Antibody Fv variants against a Photobacterium DUF3010 family protein

Target, the DUF3010 family protein: MKIFAVELKGNEAFLCLLSLNQGMFSIPDCRSQKLVLNNAFDNEQMRHFQKTFQKLVEDYQVEKVVIKTRETRGKQAGSAESFKMETAIQLIQDLDVAFISNADIKQKLKHNPLSIDFRGTGLRQFQENAFVAGYAFLSK

Starting Fv, numbered sequentially along each chain: VH: EVQLVESGGGLVQPGGSLRLSCAASGFTFSDYTMVWVRQAPGKGLEWVAFIIAVSSDTYYADTMKGRFTISRDNSKNTLYLQMNSLRAEDTAVYYCTRLIEFLQLLDVWGQGTLVTVSS VL: DIQMTQSPSSLSASVGDRVTITCSASSSVDDIYWYQQKPGKSPKPWIYRTSNLESGVPSRFSGSGSGTDFTLTISSLQPEDFATYYCQHIDGNSITFGQGTKVEIK

In silico complex, binder last:
């Protein structure tokens, strides 16, 4: 199964393309490590974000998008932009979107420890949380 | 420094058995998927088997199924290949190699050990 | 399983020549990997994820391709490039190598 793992933080969507095939994980090369939403009040920028995301999903033959959740209320709540980006992704027609919480990630990592050198992934440091969420989602 | 050193190769008669070892050093052995690859004299590279780091699940090339067994001992930092019912076509240099699973890259190779199957 | 077919099986070329080696997959793959092997030596990783050079690989080497068709190119062949080159892919629970391309100096 090939997934796009996503962390939405501030006005940025951090991306990790991740595959699990018969017990073997891989990180396929991906042309985009993040997307930026500069102005969420600009309708054309919102449409451009959605189309860009959709194009990535199509080009890399992504089967499922996995979004790391965040709080909706309180001091630790996600940004307004993060929920706008999430909504734009959810509304892409025929796209299978799933969610994973910090609690779910913690539970999965307890049963499936991730003891690799992150530098061996070839990912940028800002992709780490998306990567860990995707790994946890794909783990048994 | 990361090193893989194969041993246990030699001359064996058809139908015989041989156990290859690969001593690993310079890295956390238990974190890595390990692989056997062989090369017959004058021929190309052929995958034999691999063993997944996390699950210890094992996978074999079709031509080796039922005859070869890959295993590892993480307390000894050692990879093994048990070869049974050996045939002349199993004559090859056997390489131990480390897979960086997320990159799908065989990054470190041993020098190989020669197995000769001959009457 | 995906099969990897290299072409040519061998070639002879002069120092300074442009050399192109192809690797064709039986069905679409995301990326392929290249290894260099000199006579009597173990293979070395050479190009990873289709186009990324390993550390220490000279810039005269390049990799490209997508889908089923991939290439390794040497822009100006040097004497130290005499070797056999293998492409490789992991297809789920199996590892597949191409049959190799032997590069010889004319």
């Amino acid at each position: 199964m090939k997934i796009f793992a996503v962390e939405l933080k501030g006005n940025e969507a951090f991306l990790c393309l991740l595959s699990l095939n018969q017990g073997m994980f891989s990180i396929p090369d991906c042309r985009s490590q993040k997307l930026v939403l500069n102005n969420a009040f600009d309708n054309e920028q919102m449409r451009h974000f959605q189309k860009t995301f959709q194009k990535l999903v199509e080009d890399y033959q992504v089967e499922k998008v996995v979004i790391k959740t965040r709080e909706t209320r309180g001091k630790q709540a996600g940004s307004a932009e993060s929920f706008k980006m999430e909504t734009a992704i959810q509304l892409i027609q025929d796209l299978d979107v799933a969610f994973i919480s910090n609690a779910d990630i913690k539970q999965k990592l307890k049963h499936n420890p991730l003891s690799i050198d992150f530098r061996g992934t070839g990912l940028r440091q800002f992709q780490e949380n998306a990567f860990v969420a995707g790994y946890a989602f794909l783990s048994k | 420094e990361v090193q893989l050193v194969e041993s246990g190769g030699g001359l064996v008669q058809p139908g015989g058995s041989l156990r290859l070892s690969c001593a690993a050093s310079g890295f956390t052995f238990s974190d890595y998927t390990m692989v056997w690859v062989r090369q017959a004299p004058g021929k190309g590279l052929e995958w034999v088997a691999f063993i997944i780091a996390v699950s210890s699940d094992t996978y074999y090339a079709d031509t080796m199924k039922g005859r070869f067994t890959i295993s590892r001992d993480n307390s000894k930092n050692t990879l093994y290949l048990q070869m049974n019912s050996l045939r002349a076509e199993d004559t090859a240099v056997y390489y131990c190699t480390r897979l960086i699973e997320f990159l799908q890259l065989l990054d470190v190779w041993g020098q190989g050990t020669l197995v000769t199957v001959s009457s | 399983d995906i099969q990897m077919t290299q072409s040519p099986s061998s070639l002879s070329a002069s120092v300074g020549d442009r050399v192109t080696i192809t690797c064709s997959a039986s069905s679409s793959v995301d990326d392929i990997y290249w290894y260099q092997q000199k006579p009597g030596k173990s293979p070395k990783p050479w190009i990873y994820r289709t186009s990324n050079l390993e550390s220490g690989v000279p810039s005269r080497f390049s990799g490209s391709g997508s889908g089923t068709d991939f290439t390794l190119t040497i822009s100006s062949l040097q004497p130290e490039d005499f070797a056999t080159y293998y492409c490789q892919h992991i297809d789920g629970n199996s590892i597949t190598f191409g049959q190799g391309t032997k590069v010889e100096i004319k």

All structures here are modeled, and every effect on binding is a prediction rather than a measurement.

Variant 1. With light-chain D31->V and G92->L, predicted binding is weaker than for the starting design, which remains the incumbent. Originally, D31 in CDR-L1 hydrogen-bonds to the backbone of target D29, and G92 in CDR-L3 grazes target N21, Q22 and M24. The variant yields no reliable pose. Valine cannot keep the hydrogen bond and leucine may crowd the surface, but their effects cannot be separated.

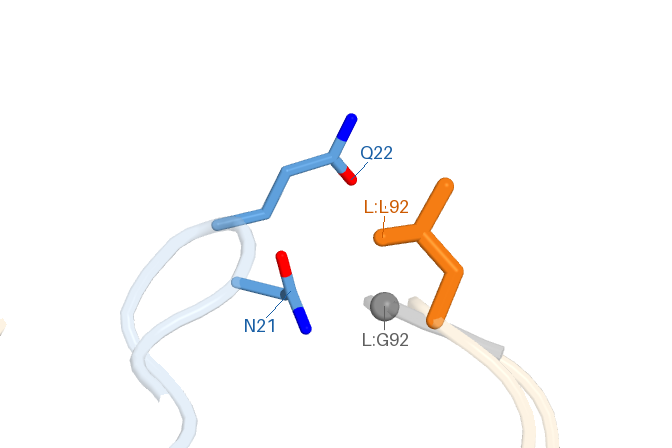
Light-chain G92->L beside target N21 and Q22, with the old side chain gray, the new one orange and target residues blue. In every panel, a dashed line is a polar contact in that particular model; a bond that most other predictions lack is treated as absent in the text.

Variant 2. Heavy-chain E101->D sends computed binding sharply down, and the edit is dropped. In CDR-H3, E101 lies against target M24 and F25 and hydrogen-bonds to the F25 backbone. Aspartate keeps the charge with one methylene less. That reach may matter in the loop as it stands, though the modeled complex is too uncertain to tell.

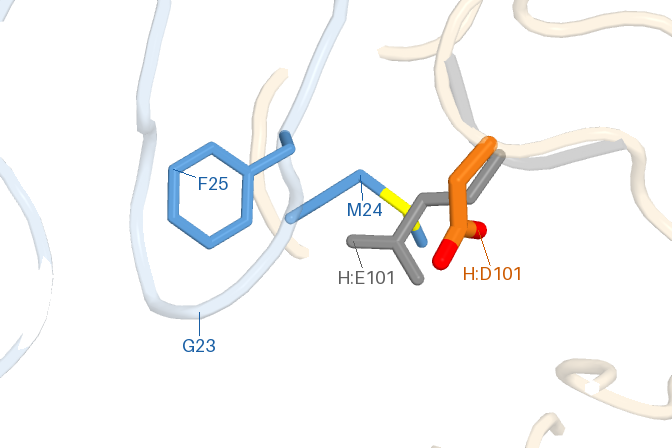
Heavy-chain E101->D, laid onto the earlier pose, with target G23, M24 and F25.

Variant 3. For heavy-chain E101->N with F102->V, the predicted effect is negative, so the incumbent stays. F102 occupies a hydrophobic pocket of target L18, F25, I27, L114, I116, F131 and Y135, and its backbone hydrogen-bonds to that of target I27. Valine probably underfills this pocket, while asparagine shortens and neutralizes the neighboring side chain. No dependable pose emerges to distinguish these explanations.

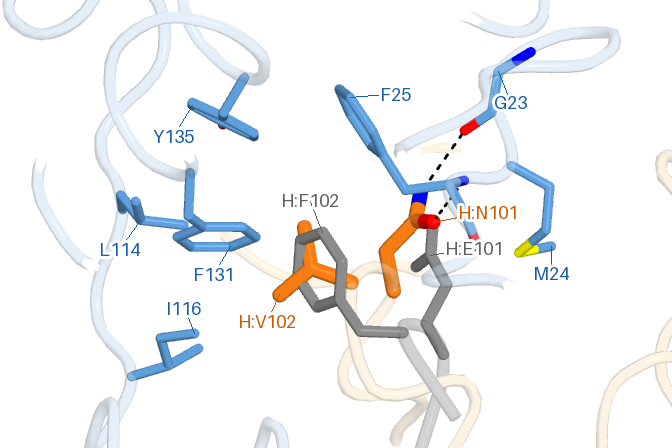
Heavy-chain F102->V and E101->N among target G23, M24, F25, L114, I116, F131 and Y135.

Variant 4. The design with heavy-chain F102->L and L103->I is predicted to bind much more weakly and is set aside. In the incumbent, F102 fills the pocket and L103 rests on target G120 and T121. Both replacements are hydrophobic, so altered shape in this loop context is a plausible cause, but the new placement is unresolved.

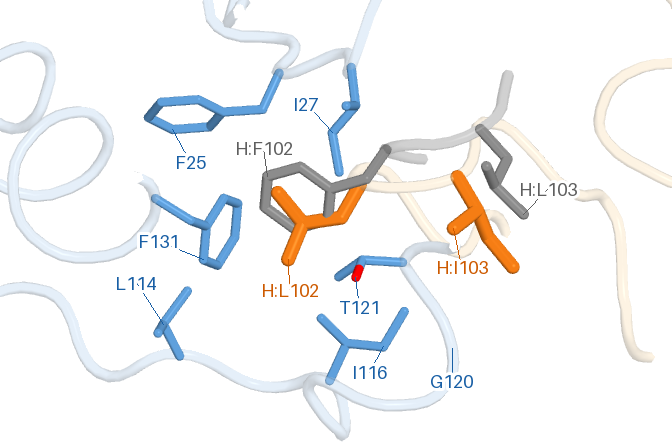
Heavy-chain F102->L and L103->I with target F25, I27, L114, I116, G120, T121 and F131.

Variant 5. Light-chain D31->F makes predicted binding stronger, and this variant becomes the incumbent. The ring lies against target D29, whose backbone now hydrogen-bonds to light-chain D30 instead of D31. D30 gives up its salt bridge to target K2, and heavy-chain F102 loses its backbone bond to target I27. Replacing a negative charge near an acidic target residue with a broad nonpolar surface probably outweighs those losses.

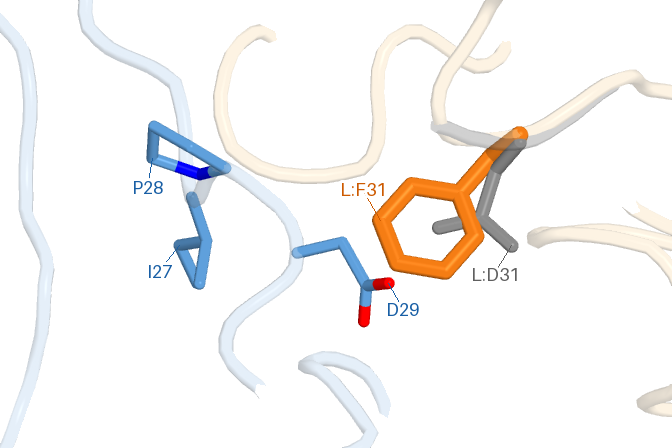
Light-chain D31->F near target I27, P28 and D29, with the old binder laid onto the new pose.

Variant 6. Computed binding goes up with heavy-chain Y32->F and L103->I, and both carry forward. Position 32 in CDR-H1 only brushes target S115, with or without its hydroxyl. I103 keeps the contact with target T121 but leaves G120. Heavy-chain F102 regains its backbone bond to target I27, while light-chain N93 loses a hydrogen bond to target Q22. CDR-H3 may sit better, although neither edit can be credited alone.

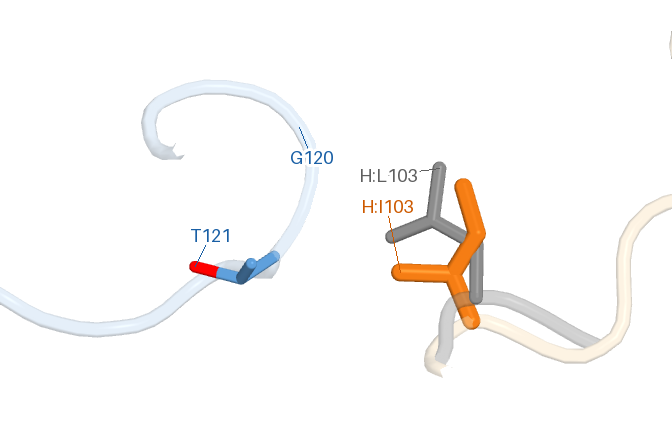
Heavy-chain L103->I next to target G120 and T121.

Variant 7. Combining heavy-chain F102->Y with light-chain F31->W has a strongly negative predicted effect, leaving the incumbent in place. The first edit adds a hydroxyl to the ring in the hydrophobic pocket, and the second enlarges the ring against target D29. Either could disturb the fit, and the model offers no trustworthy arrangement to examine.

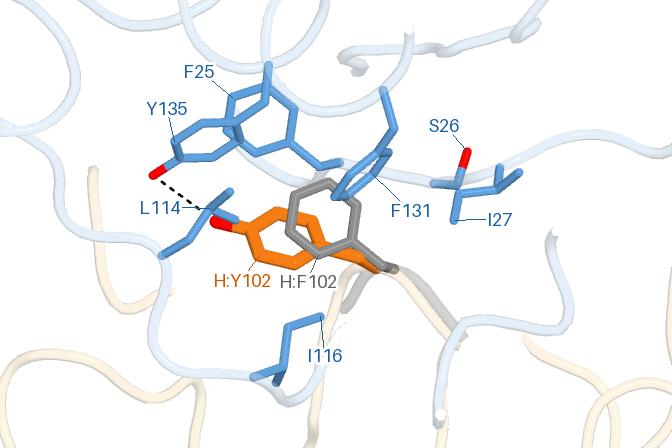
Heavy-chain F102->Y with target F25, S26, I27, L114, I116, F131 and Y135.

Variant 8. Together, heavy-chain D31->R, E101->D and F102->L give stronger predicted binding and a new incumbent. Position 31 in CDR-H1 shifts from target S115 to P113. D101 preserves the glutamate's contacts, including the bond to the target F25 backbone. L102 touches a smaller part of the pocket (target F25, I27, I116 and F131) and lacks the backbone bond to I27. Heavy-chain I103 now reaches target I116, while heavy-chain Y59, L99 and Q104 lose contacts.

E101->D and F102->L both appeared in rejected variants, so their value seems to depend on the surrounding residues. Perhaps the two smaller side chains fit together, but the arginine and previously retained edits could also contribute.

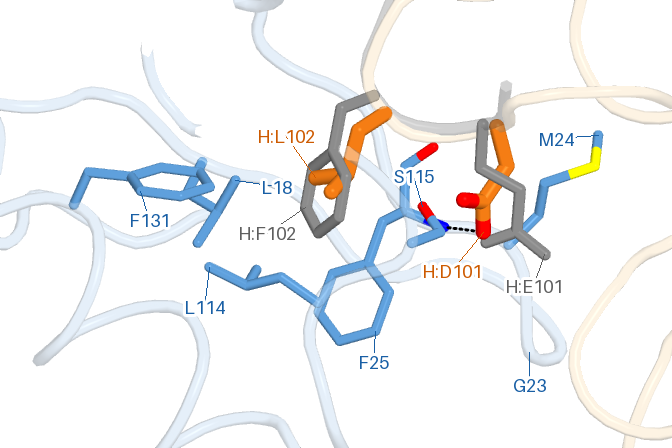
Heavy-chain F102->L and E101->D with target L18, G23, M24, F25, L114, S115 and F131.

Variant 9. Restoring two starting residues, heavy-chain R31->D and I103->L, brings computed binding down, so R31 and I103 stay. D31 loses target P113 and finds no lasting partner. L103 trades target I116 for G120 while keeping T121. The losses at P113 and I116 may matter more than small gains elsewhere, such as heavy-chain L102 reaching target Y135.

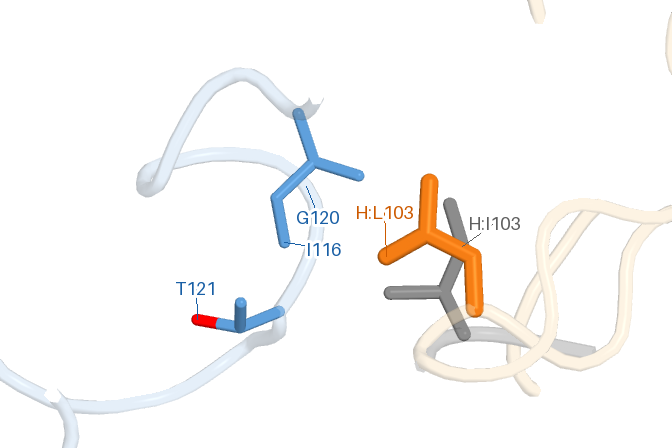
Heavy-chain I103->L beside target I116, G120 and T121.

Variant 10. After light-chain F31->D, predicted binding is far weaker, and the phenylalanine is kept. Its ring covers target P28 and D29 in the incumbent. The aspartate removes that packing, and both it and light-chain D30 end up close to the like charge of target D29. D30 also loses its backbone hydrogen bond there. Repulsion and lost packing are the likely causes, consistent with variant 5.

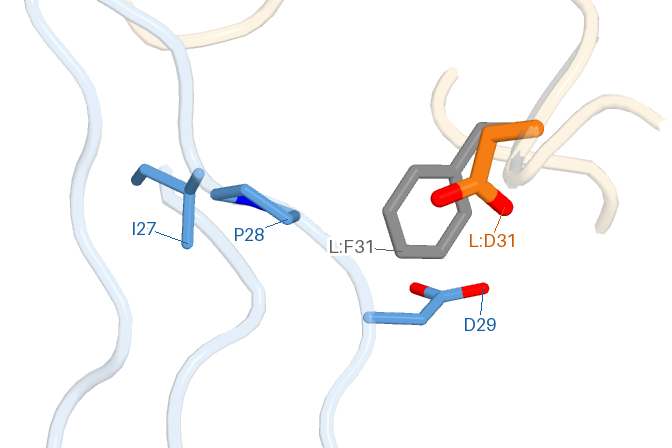
Light-chain F31->D facing target I27, P28 and D29.

Variant 11. Heavy-chain L102->Y lowers computed binding steeply and is rejected. The tyrosine keeps the leucine's partners and adds target L114 and T121. It also hydrogen-bonds to target S115 and the I116 backbone, and pairs its own backbone with target F25 and I27. Meanwhile, heavy-chain I103 slips from target I116 toward G120, and light-chain R49 loses a bond to the target T121 backbone. The richer contacts do not explain the outcome. Burying a hydroxyl may be costly here, which would also fit variant 7.

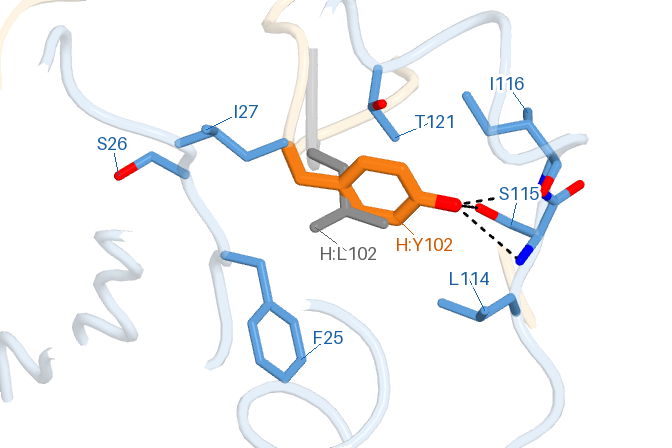
Heavy-chain L102->Y with target F25, S26, I27, L114, S115, I116 and T121.

Variant 12. The predicted effect of heavy-chain R31->W is negative, and the incumbent holds. Tryptophan meets target P113 just as arginine does, but heavy-chain I103 loses target I116 and light-chain R49 loses its packing against target I27. Heavy-chain L99 regains target M24. Arginine's flexibility or charge may suit this position, though the local contact does not show why.

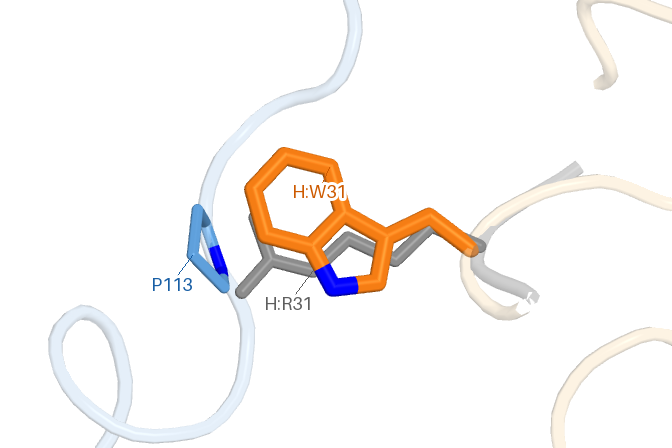
Heavy-chain R31->W against target P113.

Variant 13. With heavy-chain F50->W and light-chain E54->A, the Fv is predicted to bind more tightly and takes over as the incumbent. W50 in CDR-H2 keeps the contact with target M24, which heavy-chain L99 also rejoins. Position 54 in CDR-L2 has no persistent target contact before or after, and light-chain D30 loses its bond to the target D29 backbone. The larger ring may enclose the methionine better, but removing a negative charge could also help.

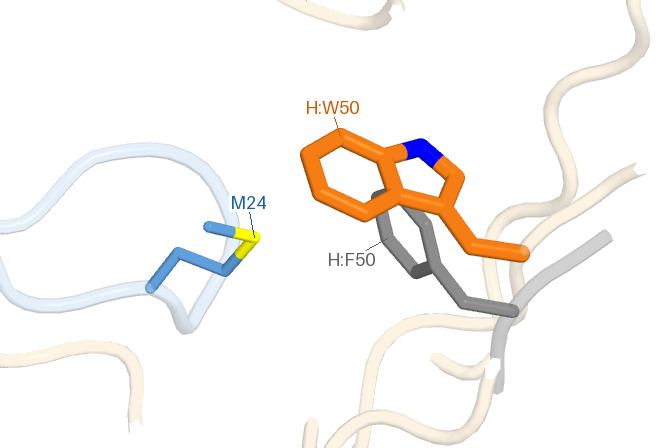
Heavy-chain F50->W against target M24.

Variant 14. Heavy-chain S55->Q with I103->N makes predicted binding much weaker, and neither edit is kept. Position 55 in CDR-H2 loses its faint contact with target Q22. N103 still touches target I116, but gives up T121 and hydrogen-bonds to the G120 backbone, while light-chain Y48 loses its own bond there. Heavy-chain L102 also loses target I27. A polar residue at 103 probably disrupts the hydrophobic packing, although the edits are not tested separately.

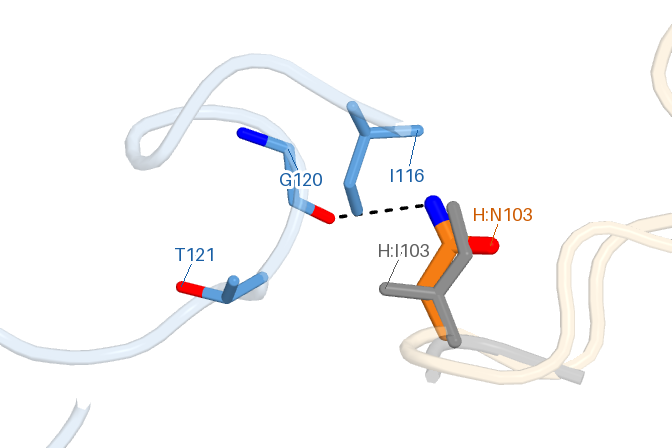
Heavy-chain I103->N with target I116, G120 and T121.

The best design overall is variant 13, with a confidently modeled interface and far stronger predicted binding than the start. It carries heavy-chain D31->R, Y32->F, F50->W, E101->D, F102->L and L103->I, plus light-chain D31->F and E54->A.

Final sequence: VH: EVQLVESGGGLVQPGGSLRLSCAASGFTFSRFTMVWVRQAPGKGLEWVAWIIAVSSDTYYADTMKGRFTISRDNSKNTLYLQMNSLRAEDTAVYYCTRLIDLIQLLDVWGQGTLVTVSS VL: DIQMTQSPSSLSASVGDRVTITCSASSSVDFIYWYQQKPGKSPKPWIYRTSNLASGVPSRFSGSGSGTDFTLTISSLQPEDFATYYCQHIDGNSITFGQGTKVEIK

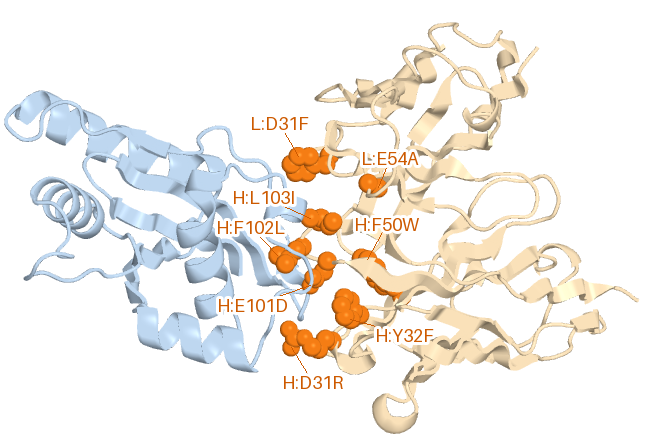
The whole final complex, with the target pale blue, the binder pale orange and side chains that differ from the start as orange spheres.

Against this target, the predictions favor a hydrophobic CDR-H3 tip, with heavy-chain L102 against target F25, I27, I116 and F131, and I103 against target I116 and T121. Alongside, an acidic residue at heavy-chain 101 bonds to the target F25 backbone, with aspartate favored only in combination with other edits. Target M24 is covered by nonpolar heavy-chain W50, I52 and L99. Heavy-chain 31 favors arginine over tryptophan, and in the final model R31 hydrogen-bonds to target Y135 and the P113 backbone. Light-chain 31 favors phenylalanine against target P28 and D29, while light-chain Y48 and R49 bond to the backbone of target G120 and I27, respectively.

The predictions argue against aspartate at light-chain 31, tyrosine at heavy-chain 102 and, less certainly, a polar side chain at heavy-chain 103. They also favor judging CDR-H3 edits in combination, since extra contacts alone do not ensure stronger computed binding.